Nanobody mutations against a putative bacterial endonuclease

The target, a putative endonuclease from bacteria: MEKLSYVYILASGMYGTLYIGVTSNLIRRVWEHREGLVDGFTNEYGVKNLVWYEQHVDIYGAITKEKQIKEWRRDWKIELIQKTNPLWRDLFPDICA

The starting nanobody, numbered sequentially along its chain: EVQLVESGGGLVKPGGSLRLSCAASGFTLSDFVMAWFRQAPGKEREFVSAITRGGSTYYADSVKGRFTISRDNAKNSLYLQMNSLRAEDTAVYYCAAFLNTFMNRVPSDDVEYWGQGTLVTVSS

Every structure and binding outcome described here is computed rather than measured.

1. What happens when the nanobody has tryptophan in place of Phe27 in CDR1 and phenylalanine in place of Arg53 in CDR2? Result: The candidate is a poorer predicted binder than the start, which remains the running best. Phe27 originally rests against target Tyr60, and Arg53 forms a salt bridge with target Glu66. The mutant cannot be placed reliably, and either the larger ring or the lost charge could be responsible.

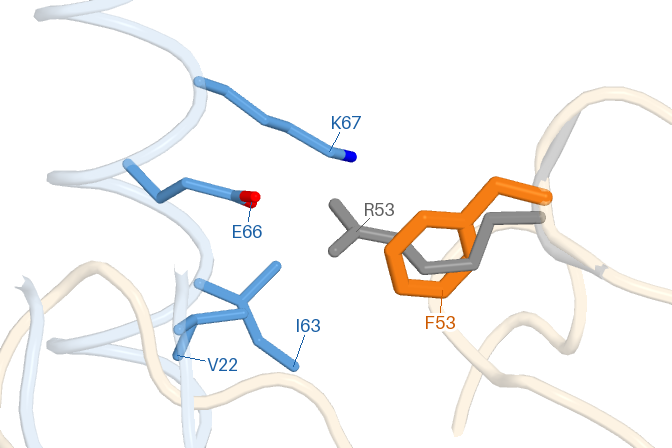
Phenylalanine (orange) in place of Arg53 (gray), overlaid on the earlier pose, with target Ile63, Glu66 and Lys67 (blue). Each close-up shows one of several predicted models, with close polar atoms joined by dashes; some don't hold up in repeat predictions, and the text doesn't count them.

2. How does CDR3 respond to asparagine in place of Thr101 and isoleucine in place of Phe102? Result: Predicted binding is essentially unchanged, and neither mutation is kept. Thr101 hydrogen-bonds to target Tyr19 and Arg29, which asparagine only grazes. Isoleucine retains Phe102's contact with target Val38 and adds target Arg29, perhaps offsetting that loss.

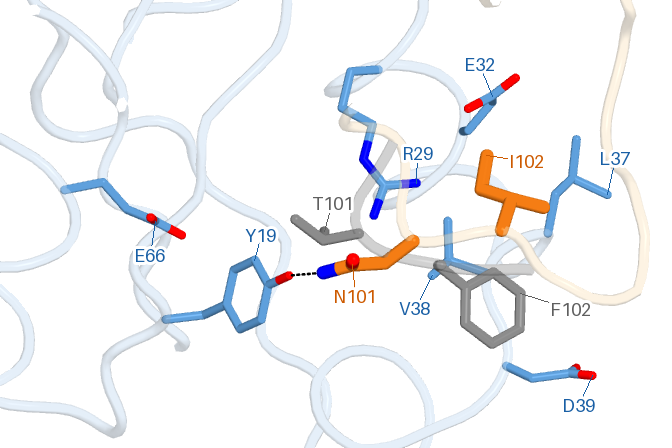
Asparagine and isoleucine in place of Thr101 and Phe102, with target Tyr19, Arg29 and Val38.

3. Does isoleucine in place of Leu99 in CDR3 matter? Result: This candidate underperforms in silico and is dropped. Leu99 fits against target Thr23, Ile59 and Ile63, while the mutant's placement is uncertain. Both side chains are hydrophobic and equal in size, so the position of the branch probably matters.

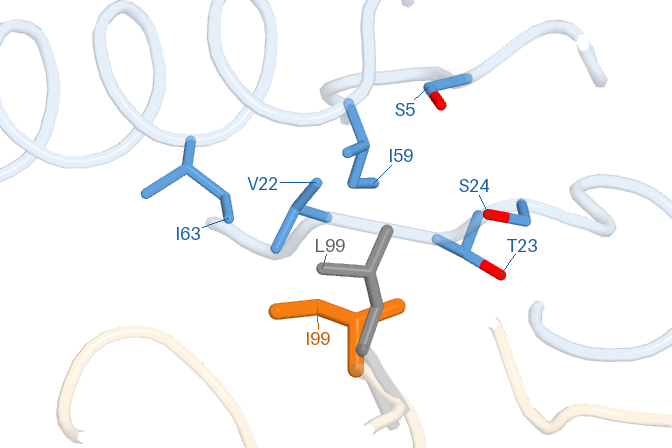
Isoleucine in place of Leu99, with target Thr23, Ile59 and Ile63.

4. What about tyrosine in place of Asp31 in CDR1, with lysine in place of Phe102 in CDR3? Result: The pair is computed to be unfavorable, so the start stands. Asp31 touches target Ile63 and pairs with target Lys67, while Phe102 meets target Val38. No dependable complex emerges, possibly because one mutation removes a complementary charge and the other a hydrophobic ring.

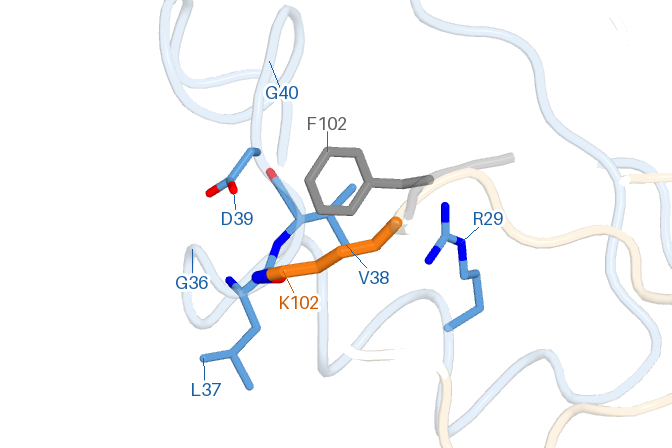
Lysine in place of Phe102, with target Arg29, Val38 and Asp39.

5. What follows from tryptophan in place of Glu112 and phenylalanine in place of Tyr113, both in CDR3? Result: The candidate is a better predicted binder and becomes the running best. Glu112 had a salt bridge to target Lys3 and a hydrogen bond to target Ser24. Tryptophan gives these up and lies against target Lys3, Leu4, Ser24 and Ile59, while either ring at 113 only skims the target. Elsewhere, binder Asn100, Phe102 and Asp109 gain contacts with target Thr23, Arg28 and Lys3 respectively, and binder Asn104 loses its hydrogen bond to target Asp39. Broader packing may explain the gain, though neither mutation is tested alone.

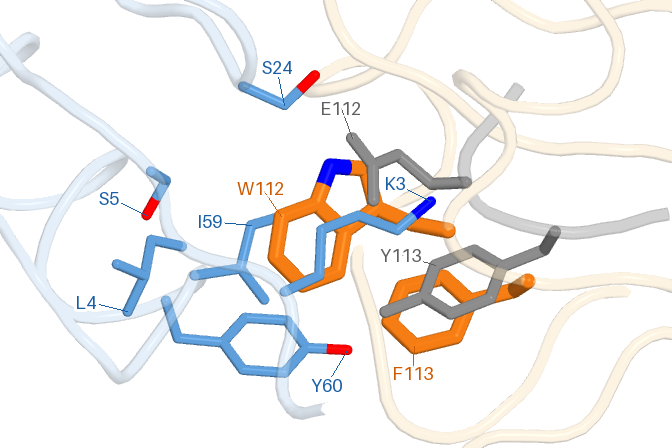
Tryptophan and phenylalanine in place of Glu112 and Tyr113, with target Lys3, Leu4, Ser24, Ile59 and Tyr60.

6. How does glutamine in place of Trp112 fare? Result: It is expected to reduce affinity, so tryptophan stays. The mutant has no trustworthy modelled position. A slim, polar side chain presumably cannot cover target Lys3, Leu4, Ser24 and Ile59 as an aromatic ring does.

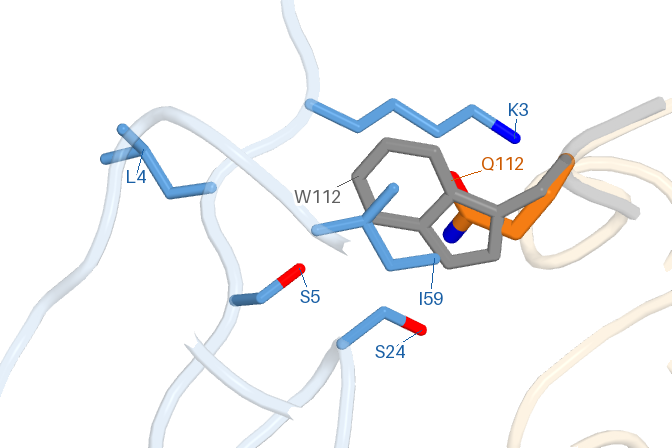
Glutamine in place of Trp112, with target Lys3, Leu4, Ser24 and Ile59.

7. What is the effect of lysine in place of Phe32 in CDR1? Result: By the model, this candidate is far less likely to bind, and it is discarded. Phe32 sits against target Ile59, Tyr60 and Ile63. The lysine's contacts are uncertain, but burying a charge on so hydrophobic a patch is probably costly.

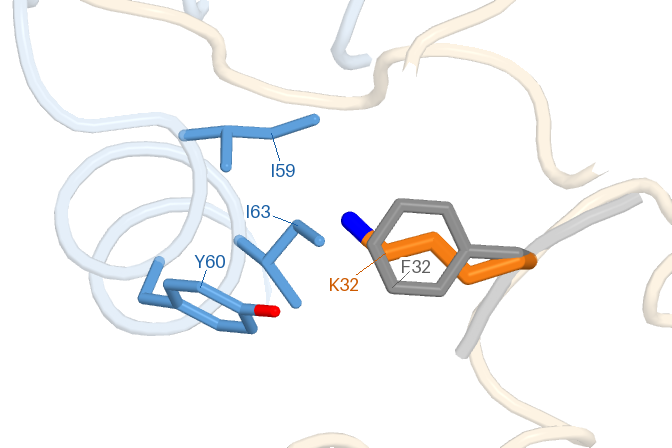
Lysine in place of Phe32, overlaid on the earlier pose, with target Ile59, Tyr60 and Ile63.

8. What comes of threonine in place of Arg53 in CDR2 and leucine in place of Asn100 in CDR3? Result: The pair is computed to be strongly unfavorable and is not kept. Asn100 hydrogen-bonds to target Thr23 and the backbone of target Val22, which a leucine side chain cannot do. Threonine lacks the charge that pairs Arg53 with target Glu66. The complex is unresolved, and either loss could matter.

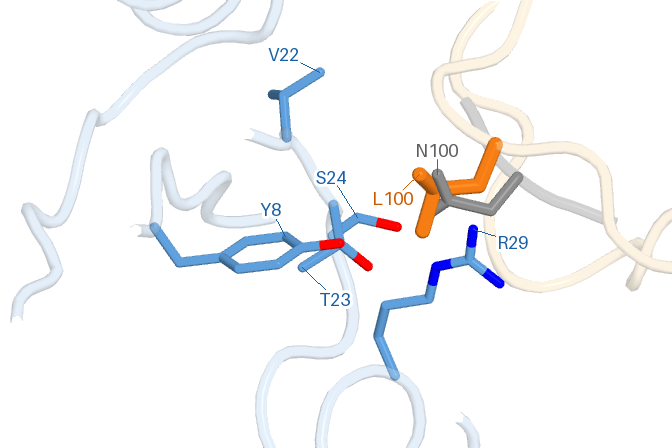
Leucine in place of Asn100, with target Val22, Thr23 and Arg29.

9. How about isoleucine in place of both Phe32 in CDR1 and Pro107 in CDR3? Result: This is a much poorer predicted binder, and the running best holds. Phe32 covers target Ile59, Tyr60 and Ile63, whereas Pro107 only brushes target Arg28. Isoleucine might fill the ring's space badly, or losing proline might loosen the loop, but there is no reliable structure to consult.

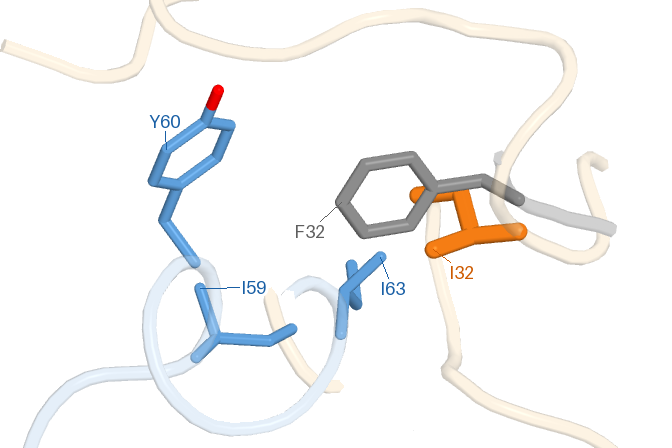
Isoleucine in place of Phe32, with target Ile59, Tyr60 and Ile63.

10. What does glycine in place of Asp31 do in CDR1? Result: Affinity is expected to fall, so aspartate is retained. The salt bridge to target Lys67 disappears, and contact with target Ile63 becomes marginal. This single mutation suggests that the acidic side chain contributes, although glycine's flexibility could also play a part.

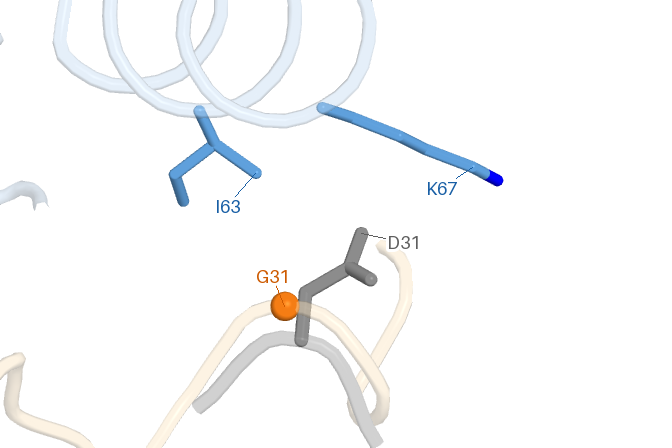
Glycine in place of Asp31, with target Ile63 and Lys67.

11. What if CDR3 has valine in place of Phe102 and aspartate in place of Trp112? Result: The candidate underperforms in silico and is set aside. In the running best, Phe102 leans on target Arg28 and Glu32, and Trp112 on target Lys3, Leu4, Ser24 and Ile59. The mutant's arrangement is unclear, but two smaller side chains would probably cover less surface.

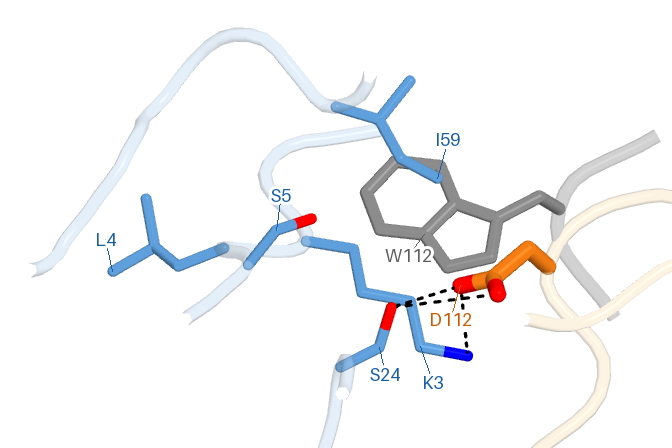
Aspartate in place of Trp112, with target Lys3, Ser24 and Ile59.

12. How does tyrosine in place of Arg53 in CDR2 compare? Result: It is expected to reduce affinity greatly and is not carried forward. Arg53 pairs with target Glu66, despite lying near the like-charged target Lys70. The model cannot settle on a position for the mutant. A neutral, rigid ring may suit this site less than a flexible, positive side chain.

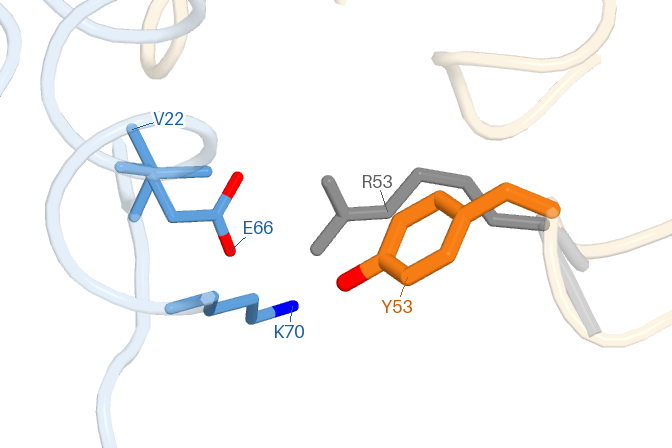
Tyrosine in place of Arg53, overlaid on the earlier pose, with target Val22, Glu66 and Lys70.

13. What about tyrosine in place of Trp112 in CDR3? Result: The candidate outperforms the running best in silico and replaces it. Tyrosine preserves the contacts with target Lys3, Ser24 and Ile59, and adds hydrogen bonds to target Ser5 and the backbone of target Leu4. A ring tipped with a hydroxyl seems to suit this partly polar surface.

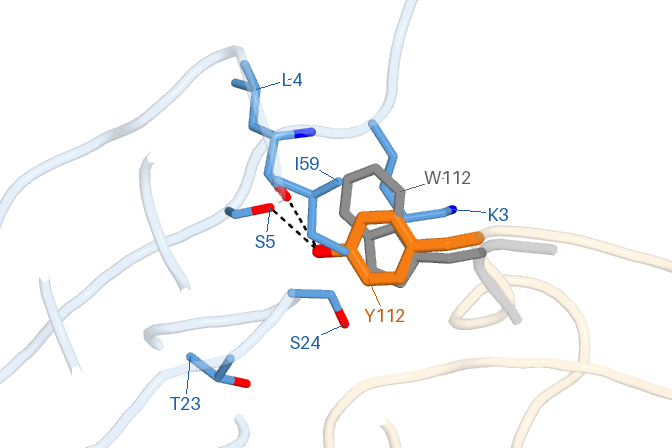
Tyrosine in place of Trp112, with target Lys3, Leu4, Ser5, Ser24 and Ile59.

14. What happens with serine in place of Asn100 and leucine in place of Phe113, both in CDR3? Result: Binding is far less likely, by the model, and both mutations are dropped. Asn100 hydrogen-bonds to target Val22 and Thr23, while Phe113 hardly reaches target Ile59 and Tyr60. Serine may be too short for those bonds, but the new geometry is uncertain and leucine could share the blame.

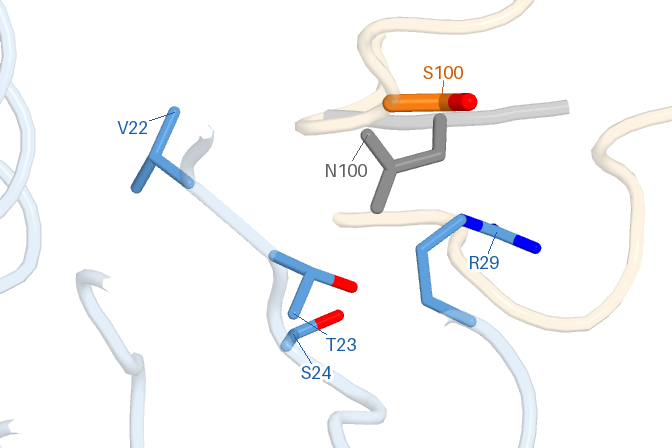
Serine in place of Asn100, with target Val22, Thr23 and Arg29.

15. Does lysine in place of Val111 in CDR3 make a difference? Result: It is computed to be highly unfavorable, so valine stays. Val111 makes only glancing contact with target Lys3, and the mutant cannot be positioned with confidence, so contacts do not explain so large an effect. Repulsion between the lysines or an altered loop shape is possible.

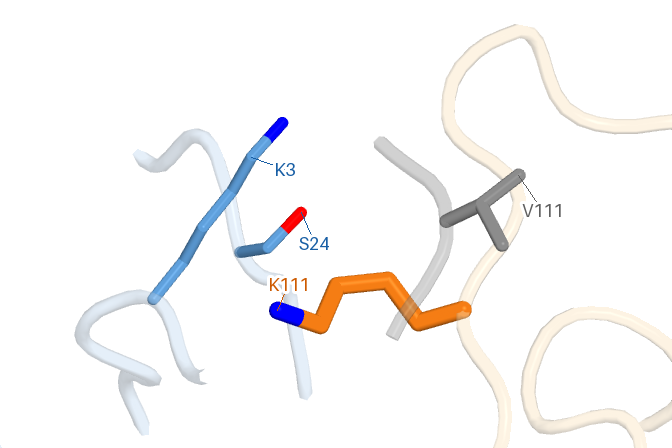
Lysine in place of Val111, with target Lys3 and Ser24.

16. What follows from isoleucine in place of Gly26 in CDR1 and lysine in place of Arg53 in CDR2? Result: The pair is expected to enhance affinity and enters the running best. Position 26 loses a faint contact with target Tyr60. Lysine keeps the positive charge but only grazes target Glu66, losing both the salt bridge and the close approach to target Lys70. Binder Phe113 now settles against target Ile59. Reduced repulsion or this added packing may help, but neither mutation can be credited alone.

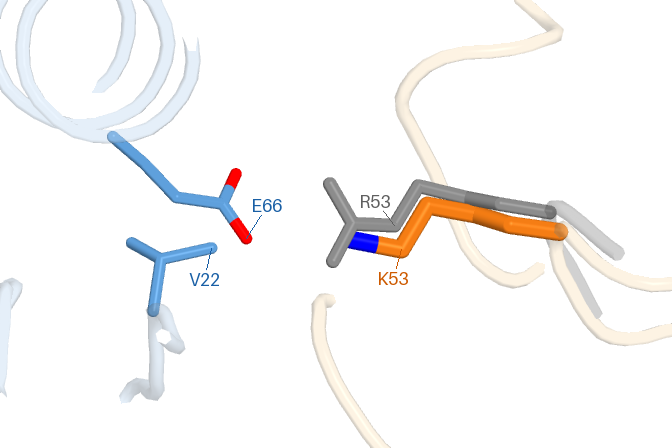
Lysine in place of Arg53, with target Val22 and Glu66.

17. How do asparagine in place of Asp31 in CDR1 and lysine in place of Phe102 in CDR3 fare? Result: They give a far poorer predicted binder and are rejected. Asparagine cannot reproduce Asp31's salt bridge to target Lys67. Lysine replaces a ring lying against target Arg28 and Glu32, and might repel that arginine. No credible complex is available to check either idea.

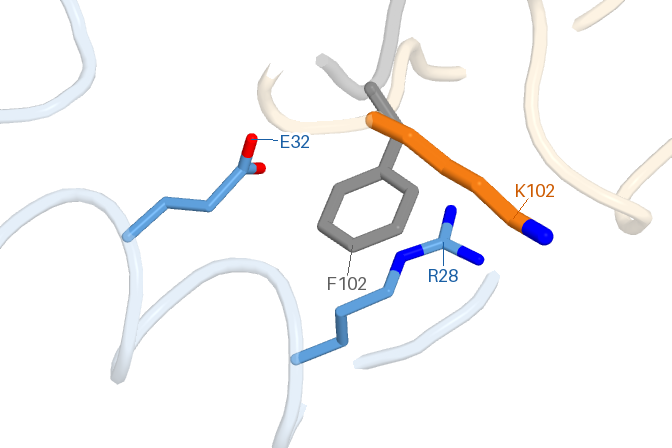
Lysine in place of Phe102, overlaid on the earlier pose, with target Arg28 and Glu32.

18. What is the effect of alanine in place of Phe98 in CDR3? Result: The candidate is far more likely to bind, by the model, and becomes the running best. Neither residue consistently touches the target, so contacts do not explain the gain. Removing the bulky ring might let CDR3 adopt a more suitable shape.

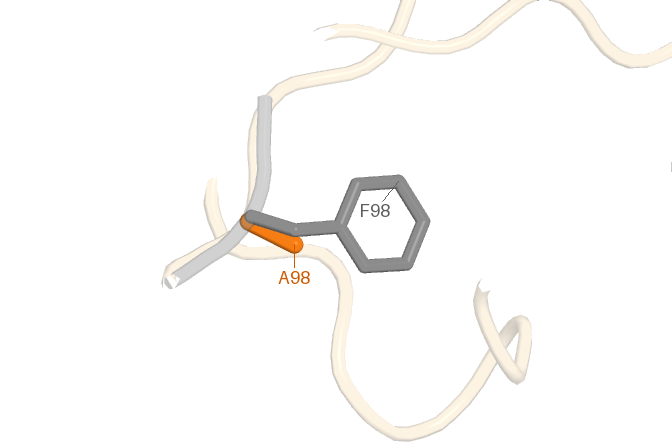
Alanine in place of Phe98, with no target residue near enough to draw.

The best design overall is candidate 18: EVQLVESGGGLVKPGGSLRLSCAASIFTLSDFVMAWFRQAPGKEREFVSAITKGGSTYYADSVKGRFTISRDNAKNSLYLQMNSLRAEDTAVYYCAAALNTFMNRVPSDDVYFWGQGTLVTVSS

It carries Ile26, Lys53, Ala98, Tyr112 and Phe113, and is a far better predicted binder than the start, with a confidently modelled interface.

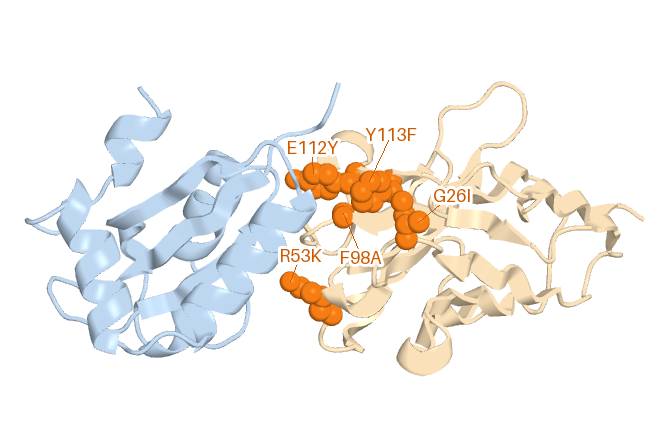
The final complex, with the target pale blue, the binder pale orange and side chains that differ from the start as orange spheres.

Against this target, the predictions favor an interface carried by CDR1 and CDR3. Hydrophobic binder residues Phe27, Phe32, Leu99 and Phe113 cover the target's Ile59, Tyr60 and Ile63 patch. Binder position 112 does best with an aromatic ring, especially tyrosine, which also hydrogen-bonds to target Leu4 and Ser5. Around these, the binder's acidic Asp31 and Asp110 pair with target Lys67 and Arg28, its polar Asn100 bonds to target Val22 and Thr23, and its Phe102 ring lies against target Arg28 and Glu32. The predictions also favor small alanine over phenylalanine at binder position 98 and, apparently, a positive side chain at 53.

They argue against lysine at binder positions 32 or 111, isoleucine at 99, glycine at 31, tyrosine at 53 and glutamine at 112. Replacing binder Asn100, or putting lysine at 102, also looks unfavorable, though that evidence comes only from paired mutations.